Reading a Helical Face: A Minibinder on a MerR-Family Regulator, Variant by Variant

The surface we are looking at is mostly helical, with a loop at one edge. Greasy methionine and leucine side chains sit beside acidic residues at one end, and serines, a tyrosine, a histidine and arginines line the other. It belongs to a transcriptional regulator of the MerR family from Bacillota, a family known for binding DNA. Every structure here is a computer model, and every effect on binding is a prediction drawn from such models, not a measurement.

The target, possibly one domain of the full protein: MKVKEVCELTELSDSAIRYYEKQGLLMDVKRLDNGYRDYDESHVENLNFIKKARNLGFSLDEIKDIIMLKRSGNSTCSYVTSHMRRKIEDIDKEINRLKQEKKLLIEHLLEGDTVSCCKGHFCHYIEGLDE

The binder is a 94-residue minibinder, and all replacements are made in it. The starting design: NSSYSNIPPNRETALRLARRIFGKMSKEEVRELIELLKNADTEEGRGAFHIALFALARKNGVDPFLVLDFLIASGKGDYAKIRSILEEVLKELQ

Predicted structure:
């Protein structure tokens, strides 16, 4: 099929499809006798997957790995679920770090409470922080 | 019926490809992959192996198409064969 039909099926621009091809995410793209690219259903499937995976925060390198696994006949689910678990773990760690930062700010606001600050001096709420 | 046909598994082909891939890695990196393969009976272990395989290949400048060819030659989900091949290559690296 020609690029115009692929654009309609995937809702991607010609430039986006060309970009993903350049990145090695479309394999075995053949040429017609007139020199135009001849895409097949596997290319449309890959493009729709790339769109969805990018929306979930997968990098182009990670998406390439998944496509290589699929092409090798191996399950892609183990790779995808392992990455999702790692992303969730990283999110949980960041949430806990932010909770600790919030707690420290609250504690320093309560401990460092004063009735006045002098101009030209560094804030005692910051200077009193333990690092 | 897919237009993509799998190349039949061939241990000698997989071993030749493995030498090209893992010959670019350190012995410690190859040992890490072998260690991950001990858990390949679980979904999590298979995922960890595949993630590490592609990440280490990328780190060491290995063409991802070479990794694809190795996985095809090794056979679908034949992690025992992959482990055996990696152990053989590790001995060759000295």
């Amino acid at each position: 099929m020609k690029v115009k039909e692929v654009c309609e099926l995937t809702e991607l621009s010609d430039s986006a499809i060309r970009y993903y091809e350049k990145q090695g995410l479309l394999m075995d793209v053949k040429r017609l006798d007139n020199g135009y690219r001849d895409y097949d259903e596997s290319h449309v499937e890959n493009l729709n997957f790339i769109k969805k995976a990018r929306n979930l925060g997968f990098s182009l390198d990670e998406i390439k790995d998944i496509i290589m696994l699929k092409r090798s006949g191996n399950s892609t689910c183990s790779y995808v679920t392992s990455h999702m678990r790692r992303k969730i773990e990283d999110i949980d760690k960041e949430i806990n770090r932010l909770k600790q930062e919030k707690k420290l700010l609250i504690e320093h606001l309560l401990e460092g409470d004063t009735v006045s600050c002098c101009k030209g001096h560094f804030c005692h709420y910051i200077e009193g922080l333990d690092e | 019926n897919s237009s993509y046909s799998n190349i039949p598994p061939n241990r000698e082909t997989a071993l030749r490809l493995a030498r090209r891939i893992f010959g670019k890695m350190s012995k410690e990196e190859v040992r890490e992959l072998i260690e991950l393969l001990k858990n390949a009976d679980t979904e999590e272990g298979r995922g960890a192996f595949h993630i590490a395989l592609f990440a280490l290949a990328r780190k060491n400048g290995v063409d991802p198409f070479l990794v694809l060819d190795f996985l095809i030659a090794s056979g679908k989900g034949d992690y025992a064969k992959i482990r055996s091949i990696l152990e053989e290559v590790l001995k060759e690296l000295q």

Helix 3 of the binder does much of the work. Its Ile51 lies against the target's Tyr79, Ser82, His83 and Arg86, its Phe54 covers Asp65, Met68 and Leu69, and its Arg58 pairs with Asp61 and Asp65. Helix 4 adds Phe65, Leu68, Leu71 and Ile72, and the loop after it reaches the target's Gly73 and Asn74. This design is our first incumbent.

The first variant combines p.Glu43Val, p.Arg46Met, p.Ile51Val and p.Leu71Arg. Glu43 hydrogen-bonds through its side chain to the backbone of the target's Ser78, Arg46 only grazes Ser78, Ile51 has the contacts just described, and Leu71 rests on Ser72. When the four are modeled together, the complex with the target is strongly destabilized, and the incumbent stays. The model settles on no reliable placement, so there are no new contacts to read. Leu71Arg puts a charge where a greasy side chain sat, which may contribute, but the four can't be separated.

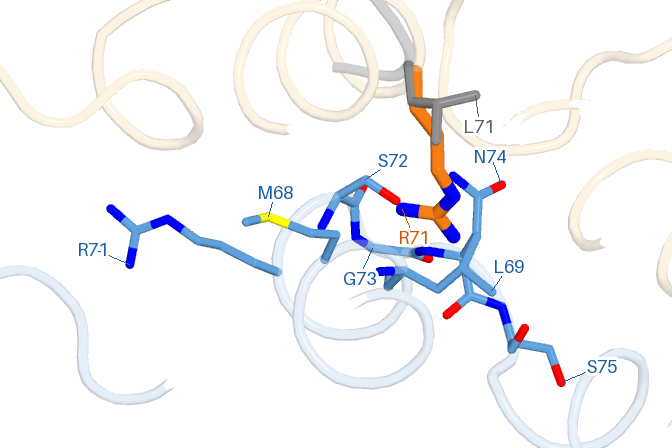
Close-up of p.Leu71Arg laid onto the earlier design's pose, old side chain gray, new one orange, and target residues Met68, Leu69, Arg71, Ser72, Gly73, Asn74 and Ser75 blue. The close-ups each come from a single predicted structure, whose polar contacts are dashed; only those that persist from model to model count as bonds in the text.

Next come p.Glu43Tyr, p.Phe65His, p.Leu68Phe and p.Tyr79Ile. Phe65 covers the target's Met27 and Met68, Leu68 touches Met68, Arg71 and Ser72, and the binder's Tyr79 just brushes Asn74. This set may render the binder less potent at binding the target than the incumbent, which stays. Tyr43 hydrogen-bonds to the backbone of both Cys77 and Ser78, and Phe68 keeps its neighbors. But His65 loses Met27, Leu71 loses Ser72, and Lys76 loses Gly73. A smaller, more polar ring at 65 probably suits the methionines less well, though the blame is shared.

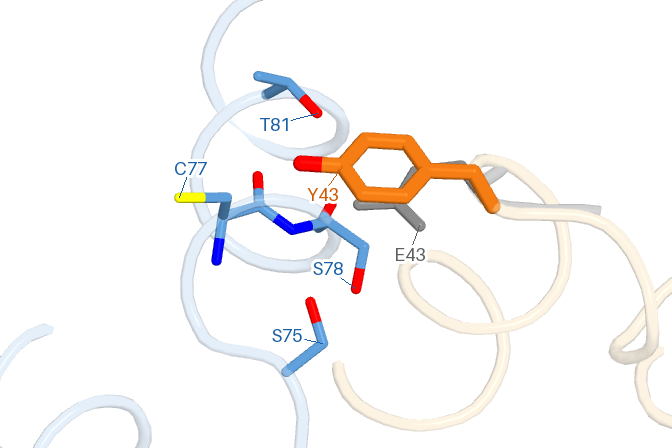
Close-up of p.Glu43Tyr with target residues Ser75, Cys77, Ser78 and Thr81.

Now p.Glu43Val alone, at the position that hydrogen-bonds to the backbone of Ser78. One would expect this variant to bind the target about as tightly as the incumbent, which stays. Val43 still rests against Ser78 but can't make the hydrogen bond, so that bond seems to be worth little in the model.

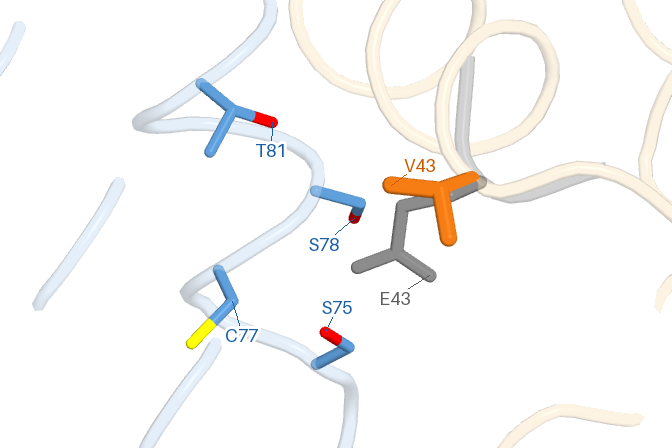
Close-up of p.Glu43Val with target residues Ser75, Cys77, Ser78 and Thr81.

One position along is p.Glu44Tyr, again alone. Glu44 forms a salt bridge with the target's Arg85. Per the model, the replacement probably leaves recognition of the target intact, and the incumbent stays. Tyr44 lies against Ser82 and Arg85, and its backbone hydrogen-bonds to Ser82. The new contacts may make up for the lost ion pair.

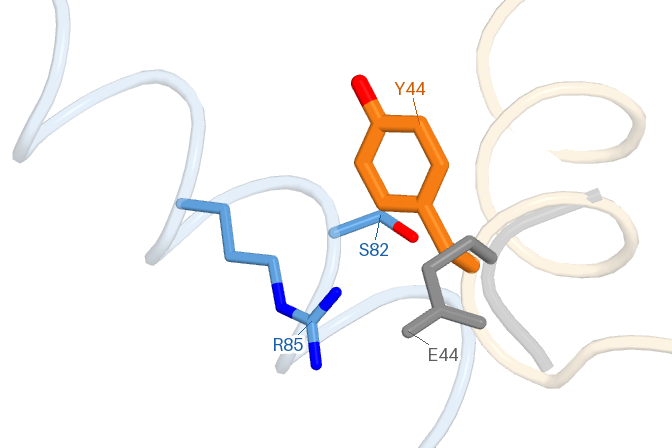
Close-up of p.Glu44Tyr with target residues Ser82 and Arg85.

The same glutamate can also have its charge reversed, as p.Glu44Arg. The modeled complex suggests that this, versus the incumbent, does not appreciably change binding to the target, so nothing is carried forward. Arg44 now sits near Arg85, positive beside positive. That should be unhelpful, and the contacts don't explain why it costs so little; perhaps this position simply carries little weight.

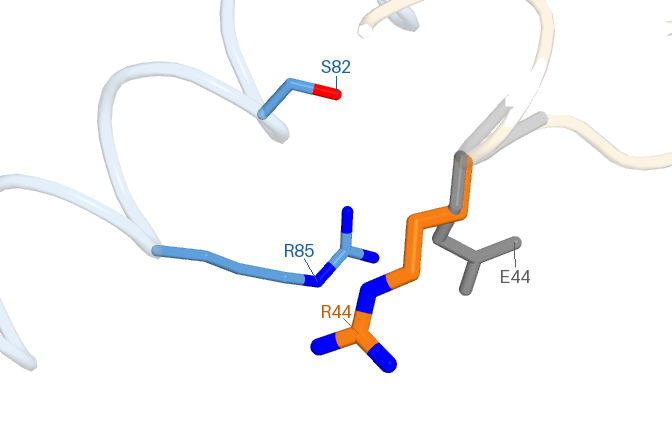
Close-up of p.Glu44Arg with target residues Ser82 and Arg85.

Further down helix 3, p.Phe54Ile is made alone, where the phenylalanine covers Asp65, Met68 and Leu69. Its predicted effect on binding is listed as unfavorable, and by a large margin; the incumbent stays. The model no longer finds a dependable pose. Isoleucine is smaller and has no aromatic ring, so it probably covers this greasy patch less well.

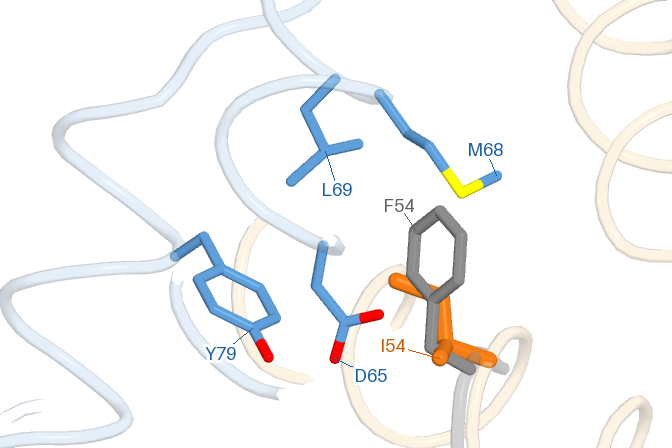
Close-up of p.Phe54Ile with target residues Asp65, Met68, Leu69 and Tyr79.

The next variant pairs p.Ile51Glu with p.Lys76Ala. Ile51 sits among Tyr79, Ser82, His83 and Arg86 of the target, and Lys76 lies on Gly73. When the pair is modeled, the complex with the target is heavily destabilized, and the incumbent stays. No trustworthy placement emerges. A charged side chain at 51 likely gives up greasy contact, but the loss can't be pinned on it alone.

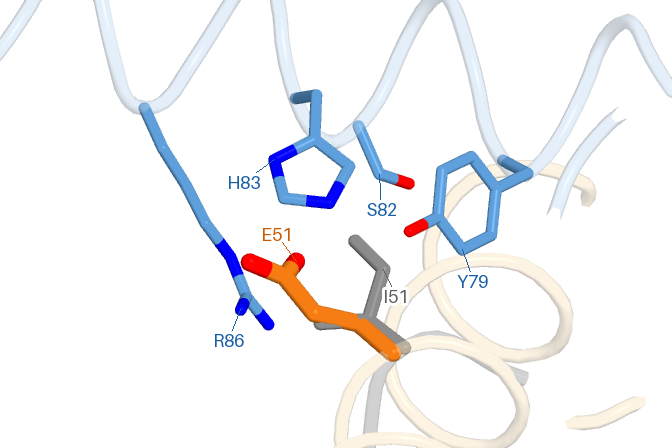
Close-up of p.Ile51Glu laid onto the earlier design's pose, with target residues Tyr79, Ser82, His83 and Arg86.

Then p.Arg58Gln, alone. Arg58 makes salt bridges to the target's Asp61 and Asp65. The replacement may render the binder far less potent at binding the target than the incumbent, which stays. The model can't place the complex with confidence. Glutamine is polar but uncharged, so it can't pair with the two aspartates as arginine does.

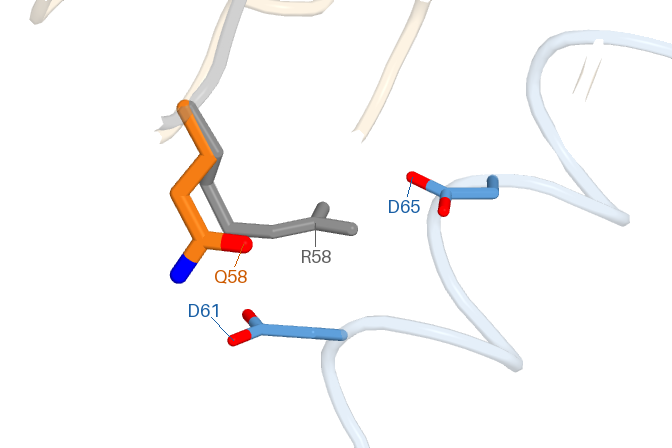
Close-up of p.Arg58Gln laid onto the earlier design's pose, with target residues Asp61 and Asp65.

Here p.Tyr4Phe, at a loop residue without lasting contact, joins p.Ile51Gln. One would expect this variant to bind the target more weakly than the incumbent, which stays. Gln51 keeps Tyr79, Ser82 and His83, gains a hydrogen bond to Ser82, and loses Arg86. Elsewhere, the binder's His50 reaches Asn74, and its Tyr79 hydrogen-bonds to that same asparagine. The gains don't pay off overall, perhaps because a polar side chain fits poorly where isoleucine was.

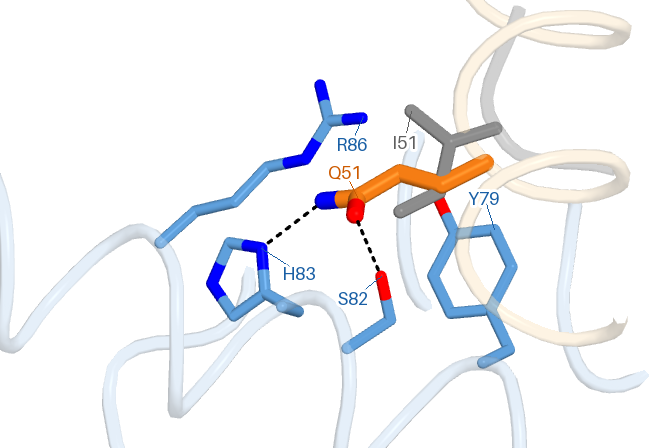
Close-up of p.Ile51Gln, from the variant with p.Tyr4Phe, with target residues Tyr79, Ser82, His83 and Arg86.

Glutamine returns at 51 in a set of four: p.Glu43Gln, p.Ile51Gln, p.Phe65Leu and p.Ile72Val. Phe65 covers Met27 and Met68, and Ile72 rests on Ser72. Per the model, this set probably impairs recognition of the target, and the incumbent stays. The pose is too uncertain to give contacts. Three of the four changes trim or polarize greasy side chains, which may weaken the grip, but no single one can be blamed.

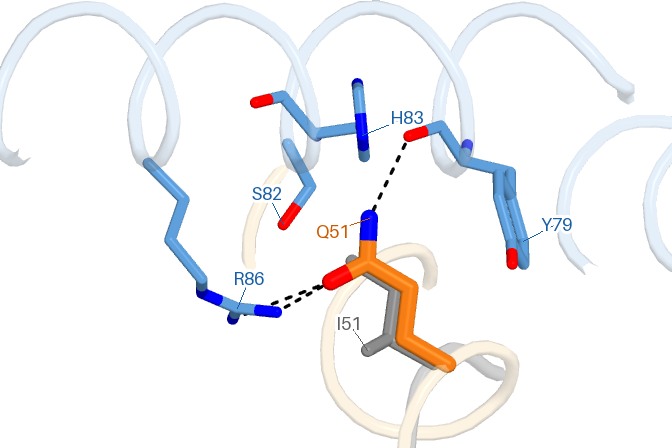
Close-up of p.Ile51Gln, from the variant with p.Glu43Gln, with target residues Tyr79, Ser82, His83 and Arg86.

Now a glycine, in p.Gly47Leu, made alone. Gly47 skims the target's Ser78, Tyr79 and Ser82. The modeled complex suggests that this replacement, versus the incumbent, greatly loosens binding to the target, and the incumbent stays. No reliable pose survives. Leucine is much larger than glycine, so it probably crowds a place where the helices run close.

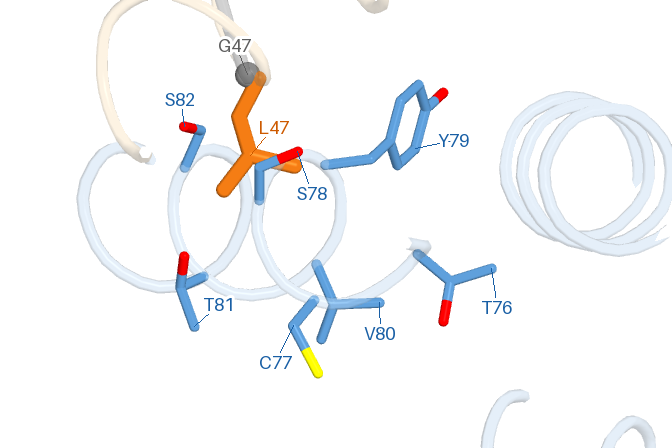
Close-up of p.Gly47Leu laid onto the earlier design's pose, with target residues Thr76, Cys77, Ser78, Tyr79, Val80, Thr81 and Ser82.

Another set of four is p.His50Gln, p.Ile51Lys, p.Phe54His and p.Phe65Val. His50 lies on Leu69, and the other three hold the greasy contacts already described. The computed effect on binding is strongly unfavorable, and the incumbent stays. The model commits to no placement. Together the changes strip out much of the hydrophobic surface, a likely cause, though the shares are unknown.

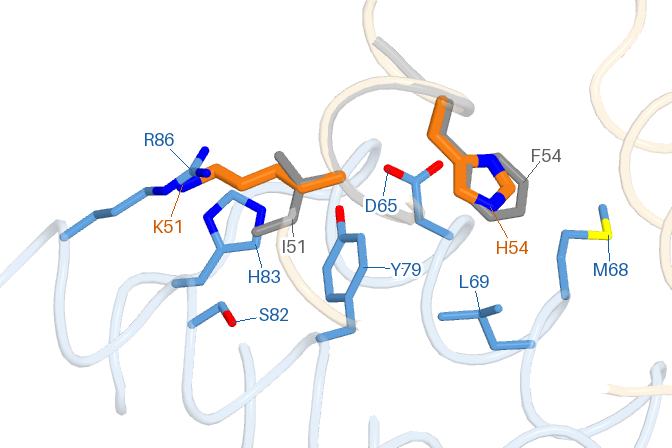
Close-up of p.Phe54His and p.Ile51Lys laid onto the earlier design's pose, with target residues Asp65, Met68, Leu69, Tyr79, Ser82, His83 and Arg86.

This variant holds p.Glu43His, p.Ile51Trp, p.Ile72Tyr and p.Tyr79Lys, at positions facing Ser78, the Tyr79-to-Arg86 stretch, Ser72 and Asn74 of the target. When they are modeled together, the complex with the target is severely destabilized, and the incumbent stays. Again no pose can be trusted. Tryptophan is far bulkier than isoleucine and may not fit, but three other changes came with it.

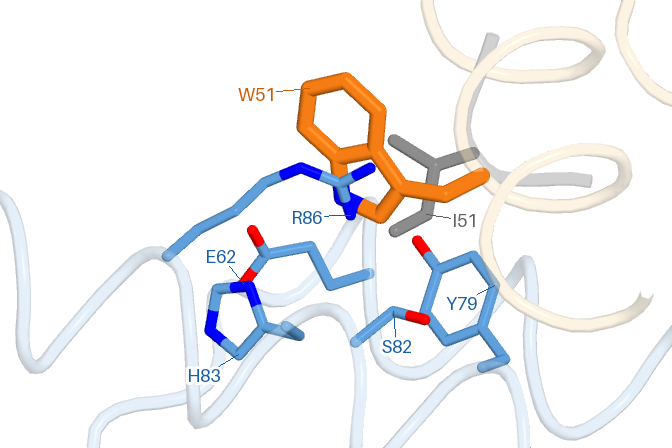
Close-up of p.Ile51Trp with target residues Glu62, Tyr79, Ser82, His83 and Arg86.

Turning to the loop and the start of helix 5, we have p.Lys76Pro and p.Tyr79His. Lys76 lies on Gly73, and the binder's Tyr79 just brushes Asn74. The pair may render the binder more potent at binding the target than the incumbent, so Pro76 and His79 are carried forward. Pro76 keeps Gly73, His79 makes no lasting contact, and His50 now reaches Asn74. The contacts explain little; proline's restricted backbone may steady the loop.

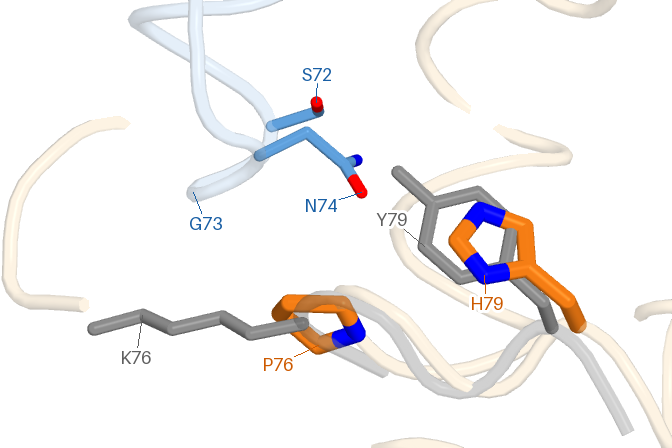
Close-up of p.Lys76Pro and p.Tyr79His with target residues Ser72, Gly73 and Asn74.

On the new incumbent come p.Asn1His, p.Glu43Asn, p.Ala48Leu and p.Phe54Tyr. Asn1 touches nothing on the target, Glu43 rests on Ser78, Ala48 skims Ser82, and Phe54 covers Asp65, Met68 and Leu69. One would expect this variant to bind the target much more weakly than the incumbent, which stays. The model offers no firm pose. Leu48 and Tyr54 both add bulk, so crowding is plausible but unproven.

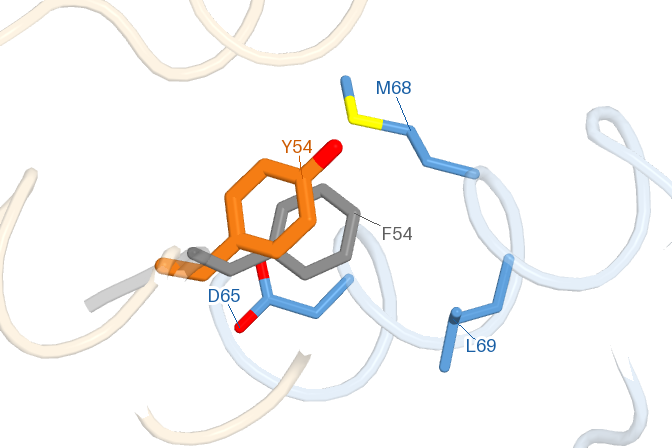
Close-up of p.Phe54Tyr with target residues Asp65, Met68 and Leu69.

A single charge reversal follows, p.Arg46Glu, where the arginine only grazes Ser78. Per the model, it probably enhances recognition of the target, and Glu46 joins the incumbent. Glu46 settles against Ser78 and hydrogen-bonds to it, a contact the arginine did not make and a likely source of the gain.

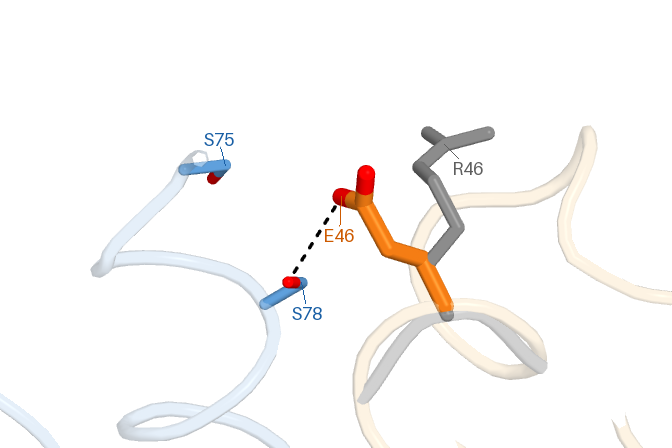
Close-up of p.Arg46Glu with target residues Ser75 and Ser78.

Next, p.Tyr4Phe and p.Glu44Phe. In this incumbent, Tyr4 touches Met27, Asp28 and Arg71 of the target, while Glu44 just skims Ser82. The modeled complex suggests that the pair, versus the incumbent, loosens binding to the target, so neither is kept. Phe44 lies on Arg85, and its backbone hydrogen-bonds to Ser82. Phe4 touches nothing, and Glu46 loses its hydrogen bond to Ser78, though the backbones of Glu43 and Gly47 now bond there. The lost contacts probably outweigh the new ones.

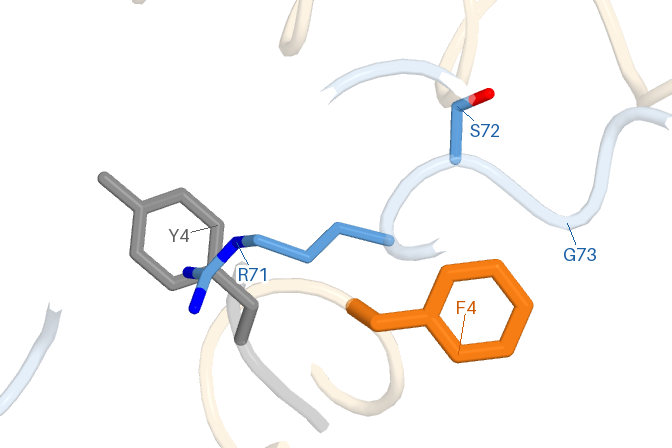
Close-up of p.Tyr4Phe, with the old binder laid onto the new pose, and target residues Arg71, Ser72 and Gly73.

Four replacements arrive together: p.Arg20Glu, p.His50Tyr, p.Phe65Tyr and p.Leu68Ala. Arg20 is away from the target, His50 touches Leu69 and Asn74, Phe65 covers Met27 and Met68, and Leu68 spans Met68, Arg71 and Ser72. The predicted effect on binding is listed as favorable, and all four are carried forward. Tyr50 keeps its neighbors and hydrogen-bonds to Asn74. Tyr65 keeps both methionines and hydrogen-bonds to the backbone of Gly24, and Arg58 gains a bond to the backbone of Asp61. Ala68 holds only Met68. The added hydrogen bonds may outweigh that loss, but the credit stays shared.

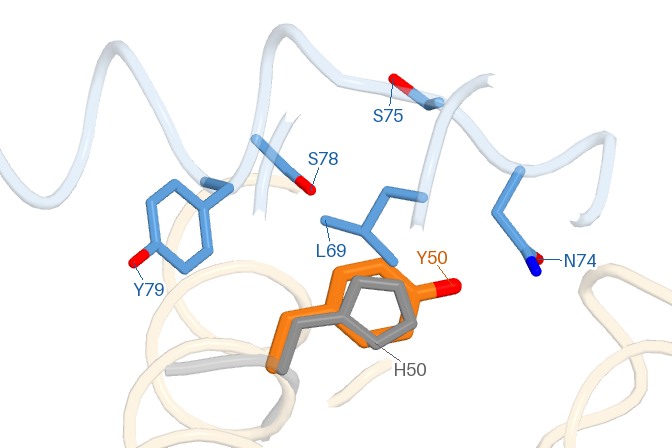
Close-up of p.His50Tyr with target residues Leu69, Asn74, Ser75, Ser78 and Tyr79.

Then p.Tyr4Arg, p.Phe54His, p.Pro64Gln and p.Pro76Gln. Tyr4 lies on Arg71, Phe54 on its greasy patch, Pro64 on the target's Lys64, and Pro76 on Gly73. When these are modeled, the complex with the target is destabilized, and the incumbent stays. Gln64 hydrogen-bonds to Lys64 and Asp65, and Gln76 to the backbone of Gly73. But Arg4 lets go of Arg71, His54 loses Met68, and Arg58 and Tyr65 lose their bonds to the backbones of Asp61 and Gly24. New polar contacts probably don't repay what is lost.

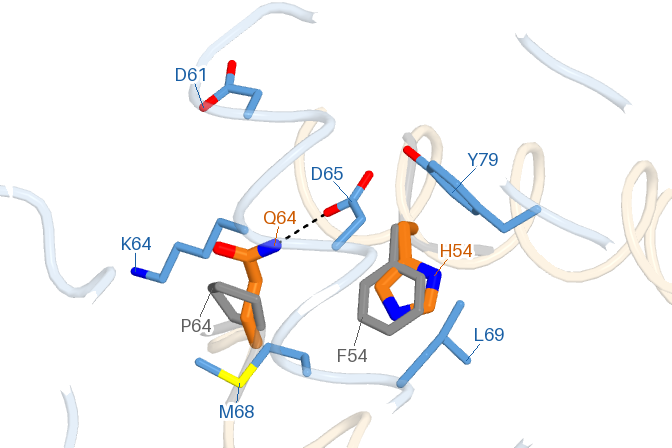
Close-up of p.Phe54His and p.Pro64Gln with target residues Asp61, Lys64, Asp65, Met68, Leu69 and Tyr79.

That leaves the incumbent with Glu20, Glu46, Tyr50, Tyr65, Ala68, Pro76 and His79 as the best design overall, predicted to bind far better than the start: NSSYSNIPPNRETALRLAREIFGKMSKEEVRELIELLKNADTEEGEGAFYIALFALARKNGVDPYLVADFLIASGPGDHAKIRSILEEVLKELQ

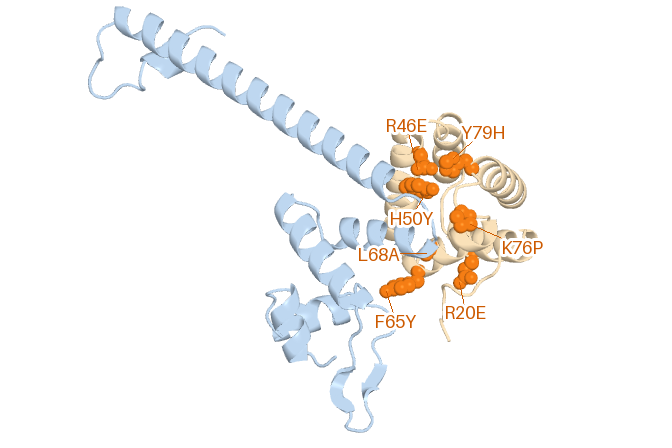
The whole final complex, target pale blue and binder pale orange, with the side chains that differ from the start as orange spheres.

So what does this target want from a binder, as far as the predictions go? They favor a positive charge at 58, facing Asp61 and Asp65, and phenylalanine at 54, over Met68 and Leu69. Isoleucine did badly there alone, and histidine and tyrosine appeared only in sets that fell. They favor glycine at 47, where leucine alone is very costly. Isoleucine at 51 looks worth keeping, since valine, glutamate, glutamine, lysine and tryptophan all sat in weaker variants, though never alone. Glutamate at 46, bonding to Ser78, is the one gain that a single replacement isolates. Tyrosines at 50 and 65, which add hydrogen bonds while keeping greasy contact, are favored as part of a set, as is proline at 76. Positions 43 and 44 look forgiving: valine at 43, and tyrosine or arginine at 44, change little. What the predictions advise against is bulk at 47, loss of the charge at 58, and trading the ring at 54 for something smaller. They also suggest, less firmly, that a new hydrogen bond rarely makes up for lost greasy contact at 51 or 54.